# A Helical Minibinder against an AsnC Family Regulator

A methionine projected from a helix at the center of this site, offering a flexible, nonpolar side chain for a partner to pack around. It belonged to an AsnC family transcriptional regulator from Desulfosarcina, the target of a 94-residue minibinder. Every structure described here was predicted, and all statements about binding were drawn from those predictions, never from measurement.

Target sequence, possibly a single domain: MKIDEIDKKILEILQTNGRITNAKLAATIGISPPAMLERVRRLESAGVISQYAAVLDREKVGLEVMAIVSISLAAHELESIDRFRERLLALDEVLECHQVSGEDDFILKVVLGDIKSYSEFAMKKLAAIPGIQNFKSSIVLSTIKNSYSLPVKLQDA

Starting binder: DRDREIRRLYREFQKELDEMEDEFWREYRKLYREEEEEEEDDDDDDDDDDDEDRRERRREFRRLAQRLIDNVEKMWDAFQKELQKLMELYRKED

Backbone model:
Amino acid sequence: MKIDEIDKKILEILQTNGRITNAKLAATIGISPPAMLERVRRLESAGVISQYAAVLDREKVGLEVMAIVSISLAAHELESIDRFRERLLALDEVLECHQVSGEDDFILKVVLGDIKSYSEFAMKKLAAIPGIQNFKSSIVLSTIKNSYSLPVKLQDA
Amino acid sequence: DRDREIRRLYREFQKELDEMEDEFWREYRKLYREEEEEEEDDDDDDDDDDDEDRRERRREFRRLAQRLIDNVEKMWDAFQKELQKLMELYRKED
Repeated sequence: MKIDEIDKKILEILQTNGRITNAKLAATIGISPPAMLERVRRLESAGVISQYAAVLDREKVGLEVMAIVSISLAAHELESIDRFRERLLALDEVLECHQVSGEDDFILKVVLGDIKSYSEFAMKKLAAIPGIQNFKSSIVLSTIKNSYSLPVKLQDA
Repeated sequence: DRDREIRRLYREFQKELDEMEDEFWREYRKLYREEEEEEEDDDDDDDDDDDEDRRERRREFRRLAQRLIDNVEKMWDAFQKELQKLMELYRKED
């Protein structure tokens, strides 16, 4: 799917205001409401817009500790990696899990209510996953930037 | 100077956390290595001695994990107190 200048403006607005009405979005960009509806639906069905979700302030919902966890596995066979991924998907405390290049195999972003809850999670849930060789924790002391908006680039016509 | 003192506290906290996690995995691997050596010779029998050994290893793991949890909490509390003292010093100098 090719993204034109109108699509780019739609995506820029929707990434900061997902609750904008179709009528206001159309008026803002300067096209008819039916044309806007068609464009948004096309972006959704092509998967360019993958989902709509509220972004929460973690401290206001009581999740005051965030940690970045580096994990290495003892075995690197495909089946061992797949089992590890399945166990991680079941842990609500894990917000992100990335398989990375380098000395470690995975980088996690994890949230908990306090440091004791984090240590209990790390030792009782994370360390209990079979196949982990070790992990290292970095407690996030401050977040300087946390953006969910992606810079949208025009594709050549 | 203020940034240097704060950065020193952060580095010391991270160094202590790294050492505690390294110790945990070192002790965990000792426990797991003994179990691995026994299982290499094992024909998957279910006798009571093997069950008791597995229960004892689970108890040792829980004790090891709880020691780390307690130590991390103490270290965090000490780090927070030092950081708060530093922040109070800068507030009074205003």

That methionine, M123, lay between target lysines K116 and K124, with a strand running from Q133 to I139 nearby. The binder's first helix followed the strand, and its second lay against the target helix. Each mutant was made from the template, the best design up to that point.

## The target helix and its neighboring strand

The first mutant combined F13Y, Q14A, L68F and E73S. Binder F13, L68 and E73 had rested against target I139, M123 and K116, respectively, while Q14 hydrogen-bonded to the S137 backbone. Predicted recognition was poorer than in the template. No reliable pose emerged, although alanine could not have kept the side-chain hydrogen bond.

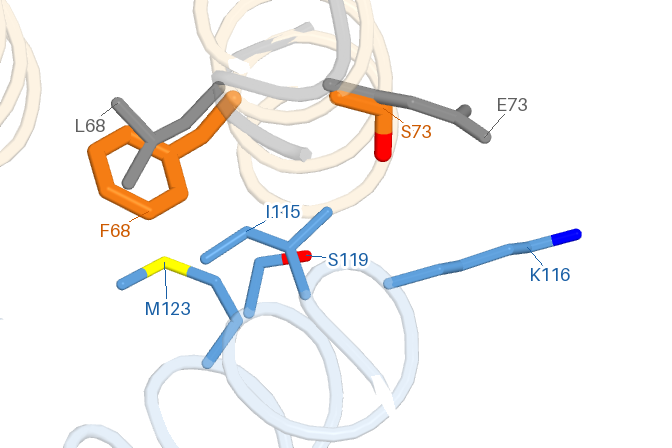
E73S and L68F near target I115, K116, S119 and M123, with old side chains gray, new ones orange and target residues blue. The close-ups each come from a single predicted structure, whose polar contacts are dashed; the text counts only contacts that most of the models share.

Next came D22G, W25F, A65R and V72A. Binder D22 had grazed target K136, W25 had covered A127 and I132 through F135, A65 had met M123, and V72 had met I115. The modelled complex was likely looser than the template's. Its geometry was uncertain, but arginine may have crowded M123, and glycine may have weakened the first helix.

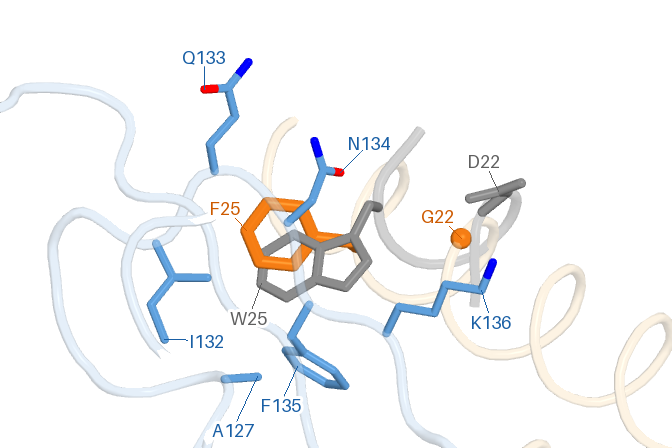
W25F and D22G beside target A127 and I132 through K136.

W25M was then joined by E21M, F61Y and W76Y. Binder E21 had lain along target F135 through S137, hydrogen-bonding to both backbone and side chain of S137. F61 had brushed M123 and A127, and W76 had covered I115 and I139. With these changes, the binder was predicted to bind worse. It could not be placed with confidence, though losing the glutamate's hydrogen bonds was a plausible cost.

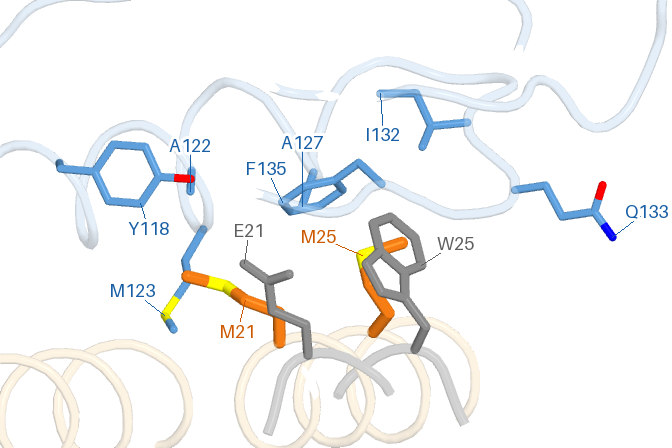
W25M and E21M near target M123, A127, I132, Q133 and F135.

Another mutant carried Y10M, D18L, F24L and L68K. Binder Y10 had leaned on target L141, D18 had skimmed K136 and S137, and F24 had bridged A127 and M123, which L68 also touched. The target was expected to be held far more weakly. The pose was unresolved, but shrinking a ring and adding a charge may both have suited the nonpolar methionine poorly.

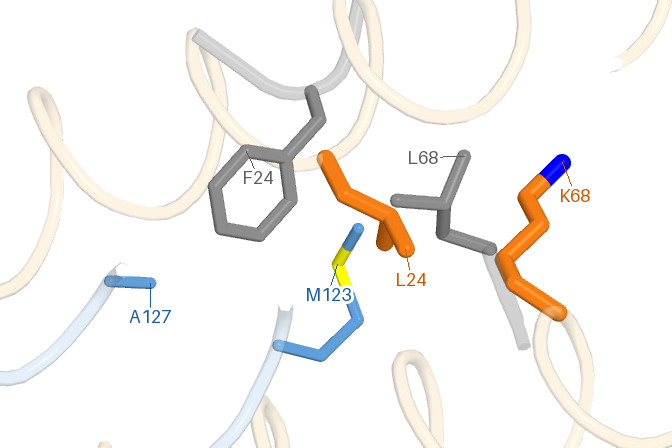
F24L and L68K beside target M123 and A127.

D18T, E21Q, F61Q and A65G altered two binder residues facing the strand around target S137 and two bordering M123. The combination seemed strongly unfavorable to predicted binding. No dependable contacts explained this. Glutamine could still form hydrogen bonds at position 21, so lost nonpolar surface or the helix-loosening glycine may have mattered as much.

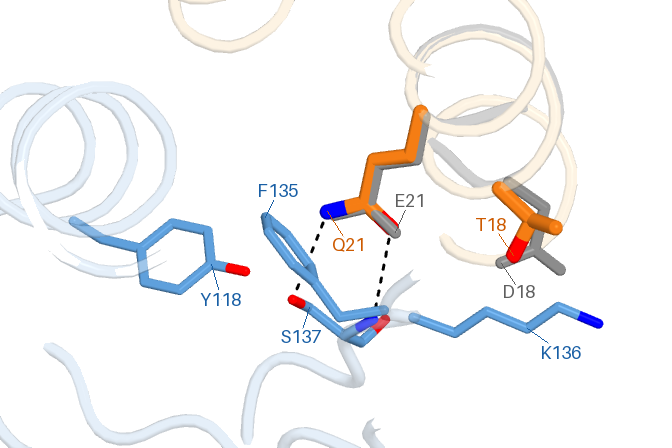
E21Q and D18T near target Y118, F135, K136 and S137.

## The lysine at position 116

E73R alone reversed the charge of the binder residue lying against target K116. Computed recognition was poorer than in the template. Although the model settled on no clear pose, repulsion between arginine and lysine was a reasonable inference.

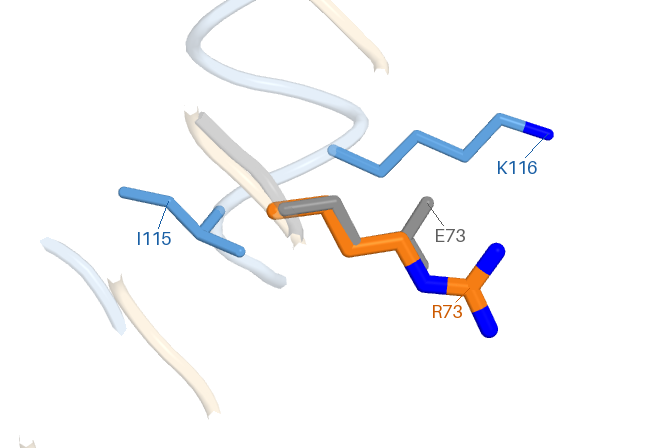
E73R beside target I115 and K116.

## The strand edge and the central methionine

Q14Y, E21N, F24L and W25T replaced both of the binder's hydrogen-bonding partners for target S137, along with the rings covering M123, A127 and I132 through F135. The predicted complex was likely much looser than the template's. Its arrangement was doubtful, but three shorter side chains probably withdrew much of the first helix's contact surface.

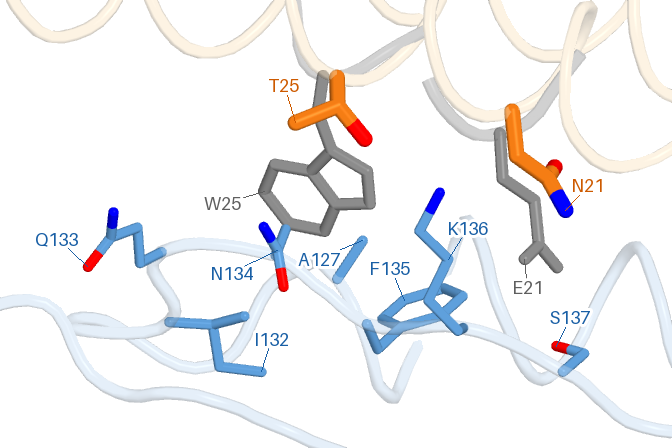
W25T and E21N, laid onto the earlier design's pose, near target A127 and I132 through S137.

L68A, another single change, trimmed a binder leucine that had pressed on target M123. This mutant was predicted to bind better, and it became the template. A68 still touched M123, while binder M20 gained contact with M123, I69 with K124 and V72 with S119. The smaller side chain apparently let the helices settle closer, a reading consistent with the earlier setbacks of mutants bearing phenylalanine or lysine here.

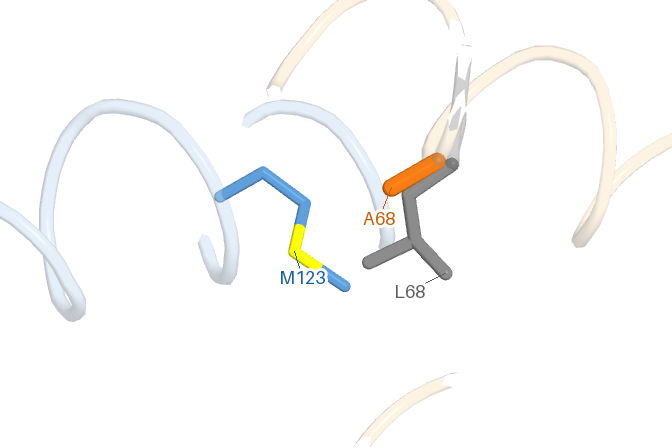
L68A beside target M123.

E21K, F24Y, Q66H and I69A followed. Binder E21 had bonded to target S137, F24 had covered M123 and A127, Q66 had just reached K124, and I69 had spanned S119, E120, M123 and K124. The modelled hold on the target was far weaker. No trustworthy pose remained, but lysine could not accept the glutamate's hydrogen bonds, and alanine lacked the isoleucine's reach.

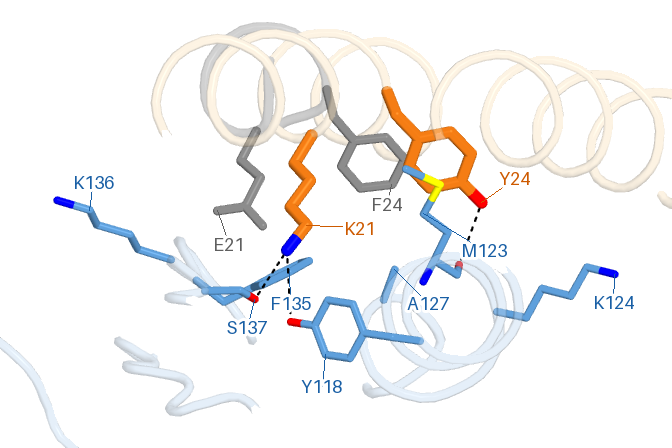
E21K and F24Y near target M123, K124, A127 and F135 through S137.

## The two ends of the site

W25F returned alongside I69H, E73D and F79D. Binder W25 had covered the start of the target strand, I69 the surroundings of M123, E73 the side of K116, and F79 the distant L141. The set appeared highly unfavorable to computed binding. With the pose undetermined, placing polar groups against nonpolar M123 and L141 was only a possible cause.

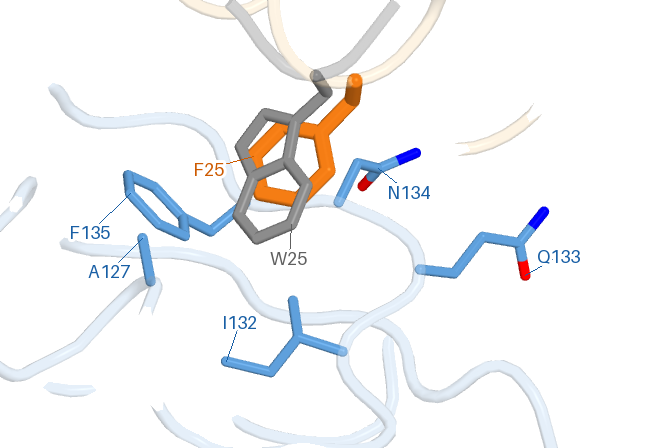
W25F beside target A127 and I132 through F135.

Y10R, D22E, R29L and W76G also spanned the site. Binder Y10 had touched target L141, D22 had glanced off K136, and R29 had hydrogen-bonded to the Q133 backbone. In this template, W76 reached I115, I139 and L141. Predicted recognition fell far below the template's. The model gave no firm placement, though glycine would have left that nonpolar patch uncovered, and leucine could not replace the arginine's bond.

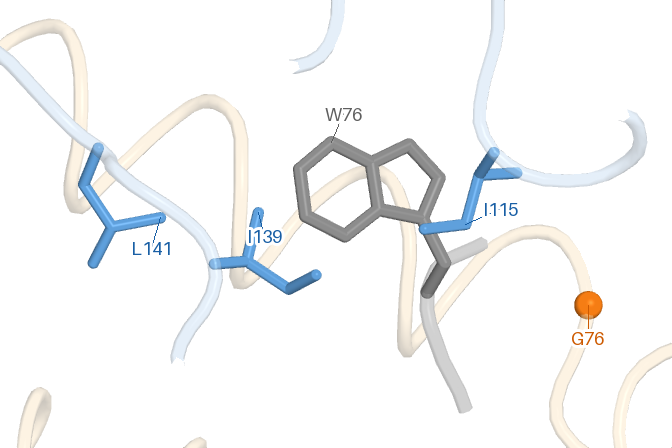
W76G, laid onto the earlier design's pose, near target I115, I139 and L141.

Y10H, F13L, M20R and F79V changed the binder residues on target L141 (Y10 and F79), I139 (F13) and M123 (M20). The computed complex was likely far looser than the template's. Its contacts could not be assigned. Smaller side chains around I139 and L141, or a charge beside M123, might have been responsible.

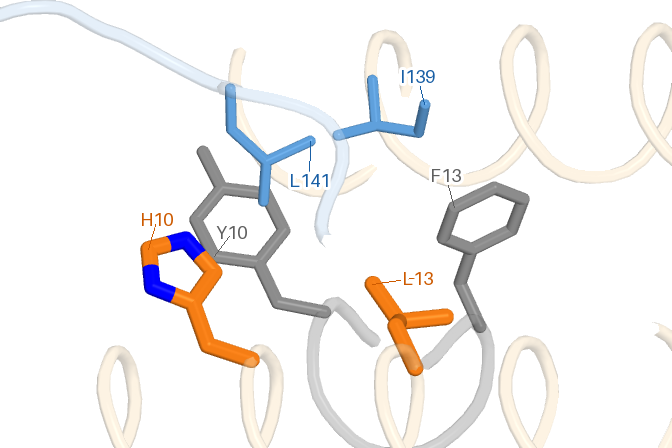
Y10H and F13L beside target I139 and L141.

## The strand entrance and the helix face

W25F next appeared with Y28H, R62N and V72I. Binder W25 had covered target A127 and I132 through F135, Y28 had scarcely met A127, R62 had lacked a lasting contact, and V72 had touched I115 and S119. Binding was predicted to be better, and all four changes entered the template. F25 kept I132 through F135 but lost A127, while H28 and N62 remained peripheral. I72 additionally reached M123, and binder F61 gained A128. The isoleucine's extra carbon may have filled space by the methionine, although no change was isolated.

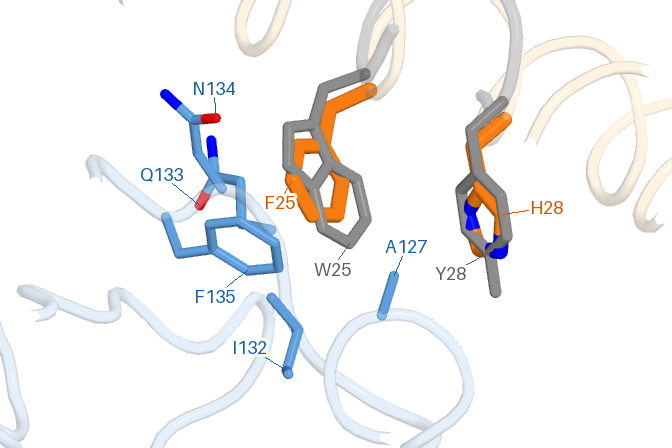
W25F and Y28H near target A127 and I132 through F135.

Y10I, Q66D, E73V and W76Y were then combined. Binder Y10 had contacted target L141, Q66 had grazed K124, E73 had met K116, and W76 had covered I115 and I139. The target was expected to be held more tightly, and this mutant became the template. D66 formed a salt bridge with K124, V73 touched both I115 and K116, and I10 kept L141. Y76 retained only I115, while binder F61 gained K124 and M20 lost M123. The charge pair and the valine's nonpolar packing plausibly outweighed the losses, but their shares were unknown.

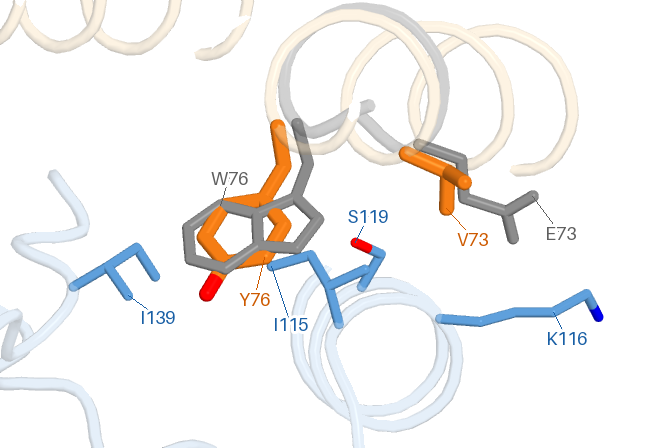
E73V and W76Y near target I115, K116, S119 and I139.

F25W was tested with D41A, E56R and R57Y. Binder F25 had lain on target I132 through F135, whereas the other three had no steady partner. These changes seemed largely inconsequential for predicted binding, and the template was kept. W25 recovered A127, binder F61 also reached it, and binder Y32 met target E77. The added contacts brought no clear benefit, suggesting that either ring sufficed at position 25.

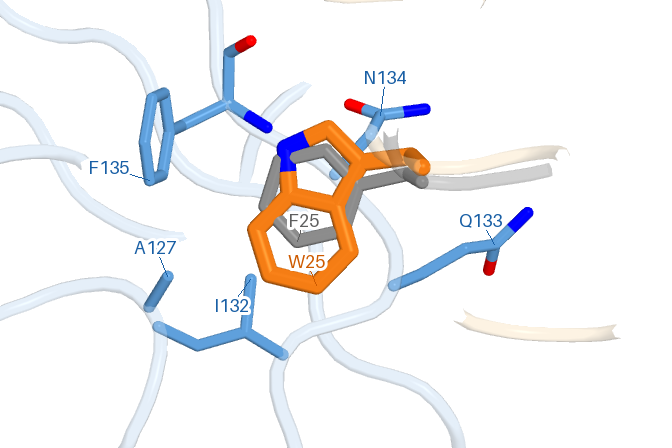
F25W beside target A127 and I132 through F135.

## The assembled interface

The best design carried Y10I, W25F, Y28H, R62N, Q66D, L68A, V72I, E73V and W76Y. Its interface was modelled with confidence, and its predicted binding was far better than the starting design's.

Final binder: DRDREIRRLIREFQKELDEMEDEFFREHRKLYREEEEEEEDDDDDDDDDDDEDRRERRREFNRLADRAIDNIVKMYDAFQKELQKLMELYRKED

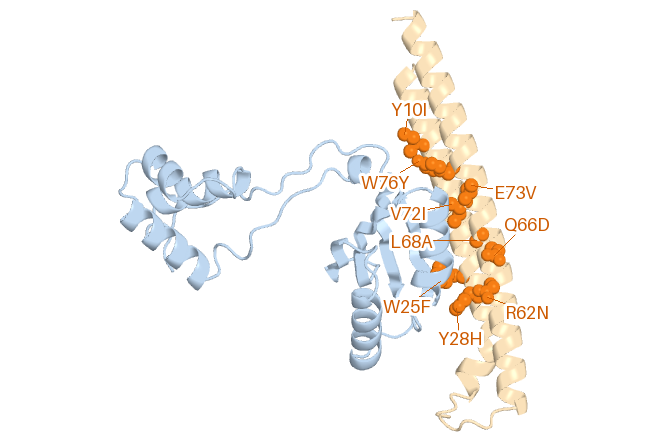
The final complex, with the target pale blue, the binder pale orange and side chains differing from the start as orange spheres.

The predictions favored a close, nonpolar fit around target M123, supplied by binder F24, small residues at 65 and 68, and isoleucines at 69 and 72. Alanine at 68 was the only gain shown by a single change. Along the strand, favored designs kept Q14 and E21 bonded to target S137, R29 bonded to the Q133 backbone, and phenylalanine or tryptophan at 25. Binder I10, F13 and F79 covered target I139 and L141, while V73 and Y76 covered I115, and D66 paired with K124.

The predictions disfavored arginine at binder position 73, beside target K116. Less certainly, because the changes came in groups, they argued against bulk or charge at 65 and 68, glycine in the contacting helices, loss of the strand hydrogen bonds, and stripping nonpolar cover from target M123, I139 or L141.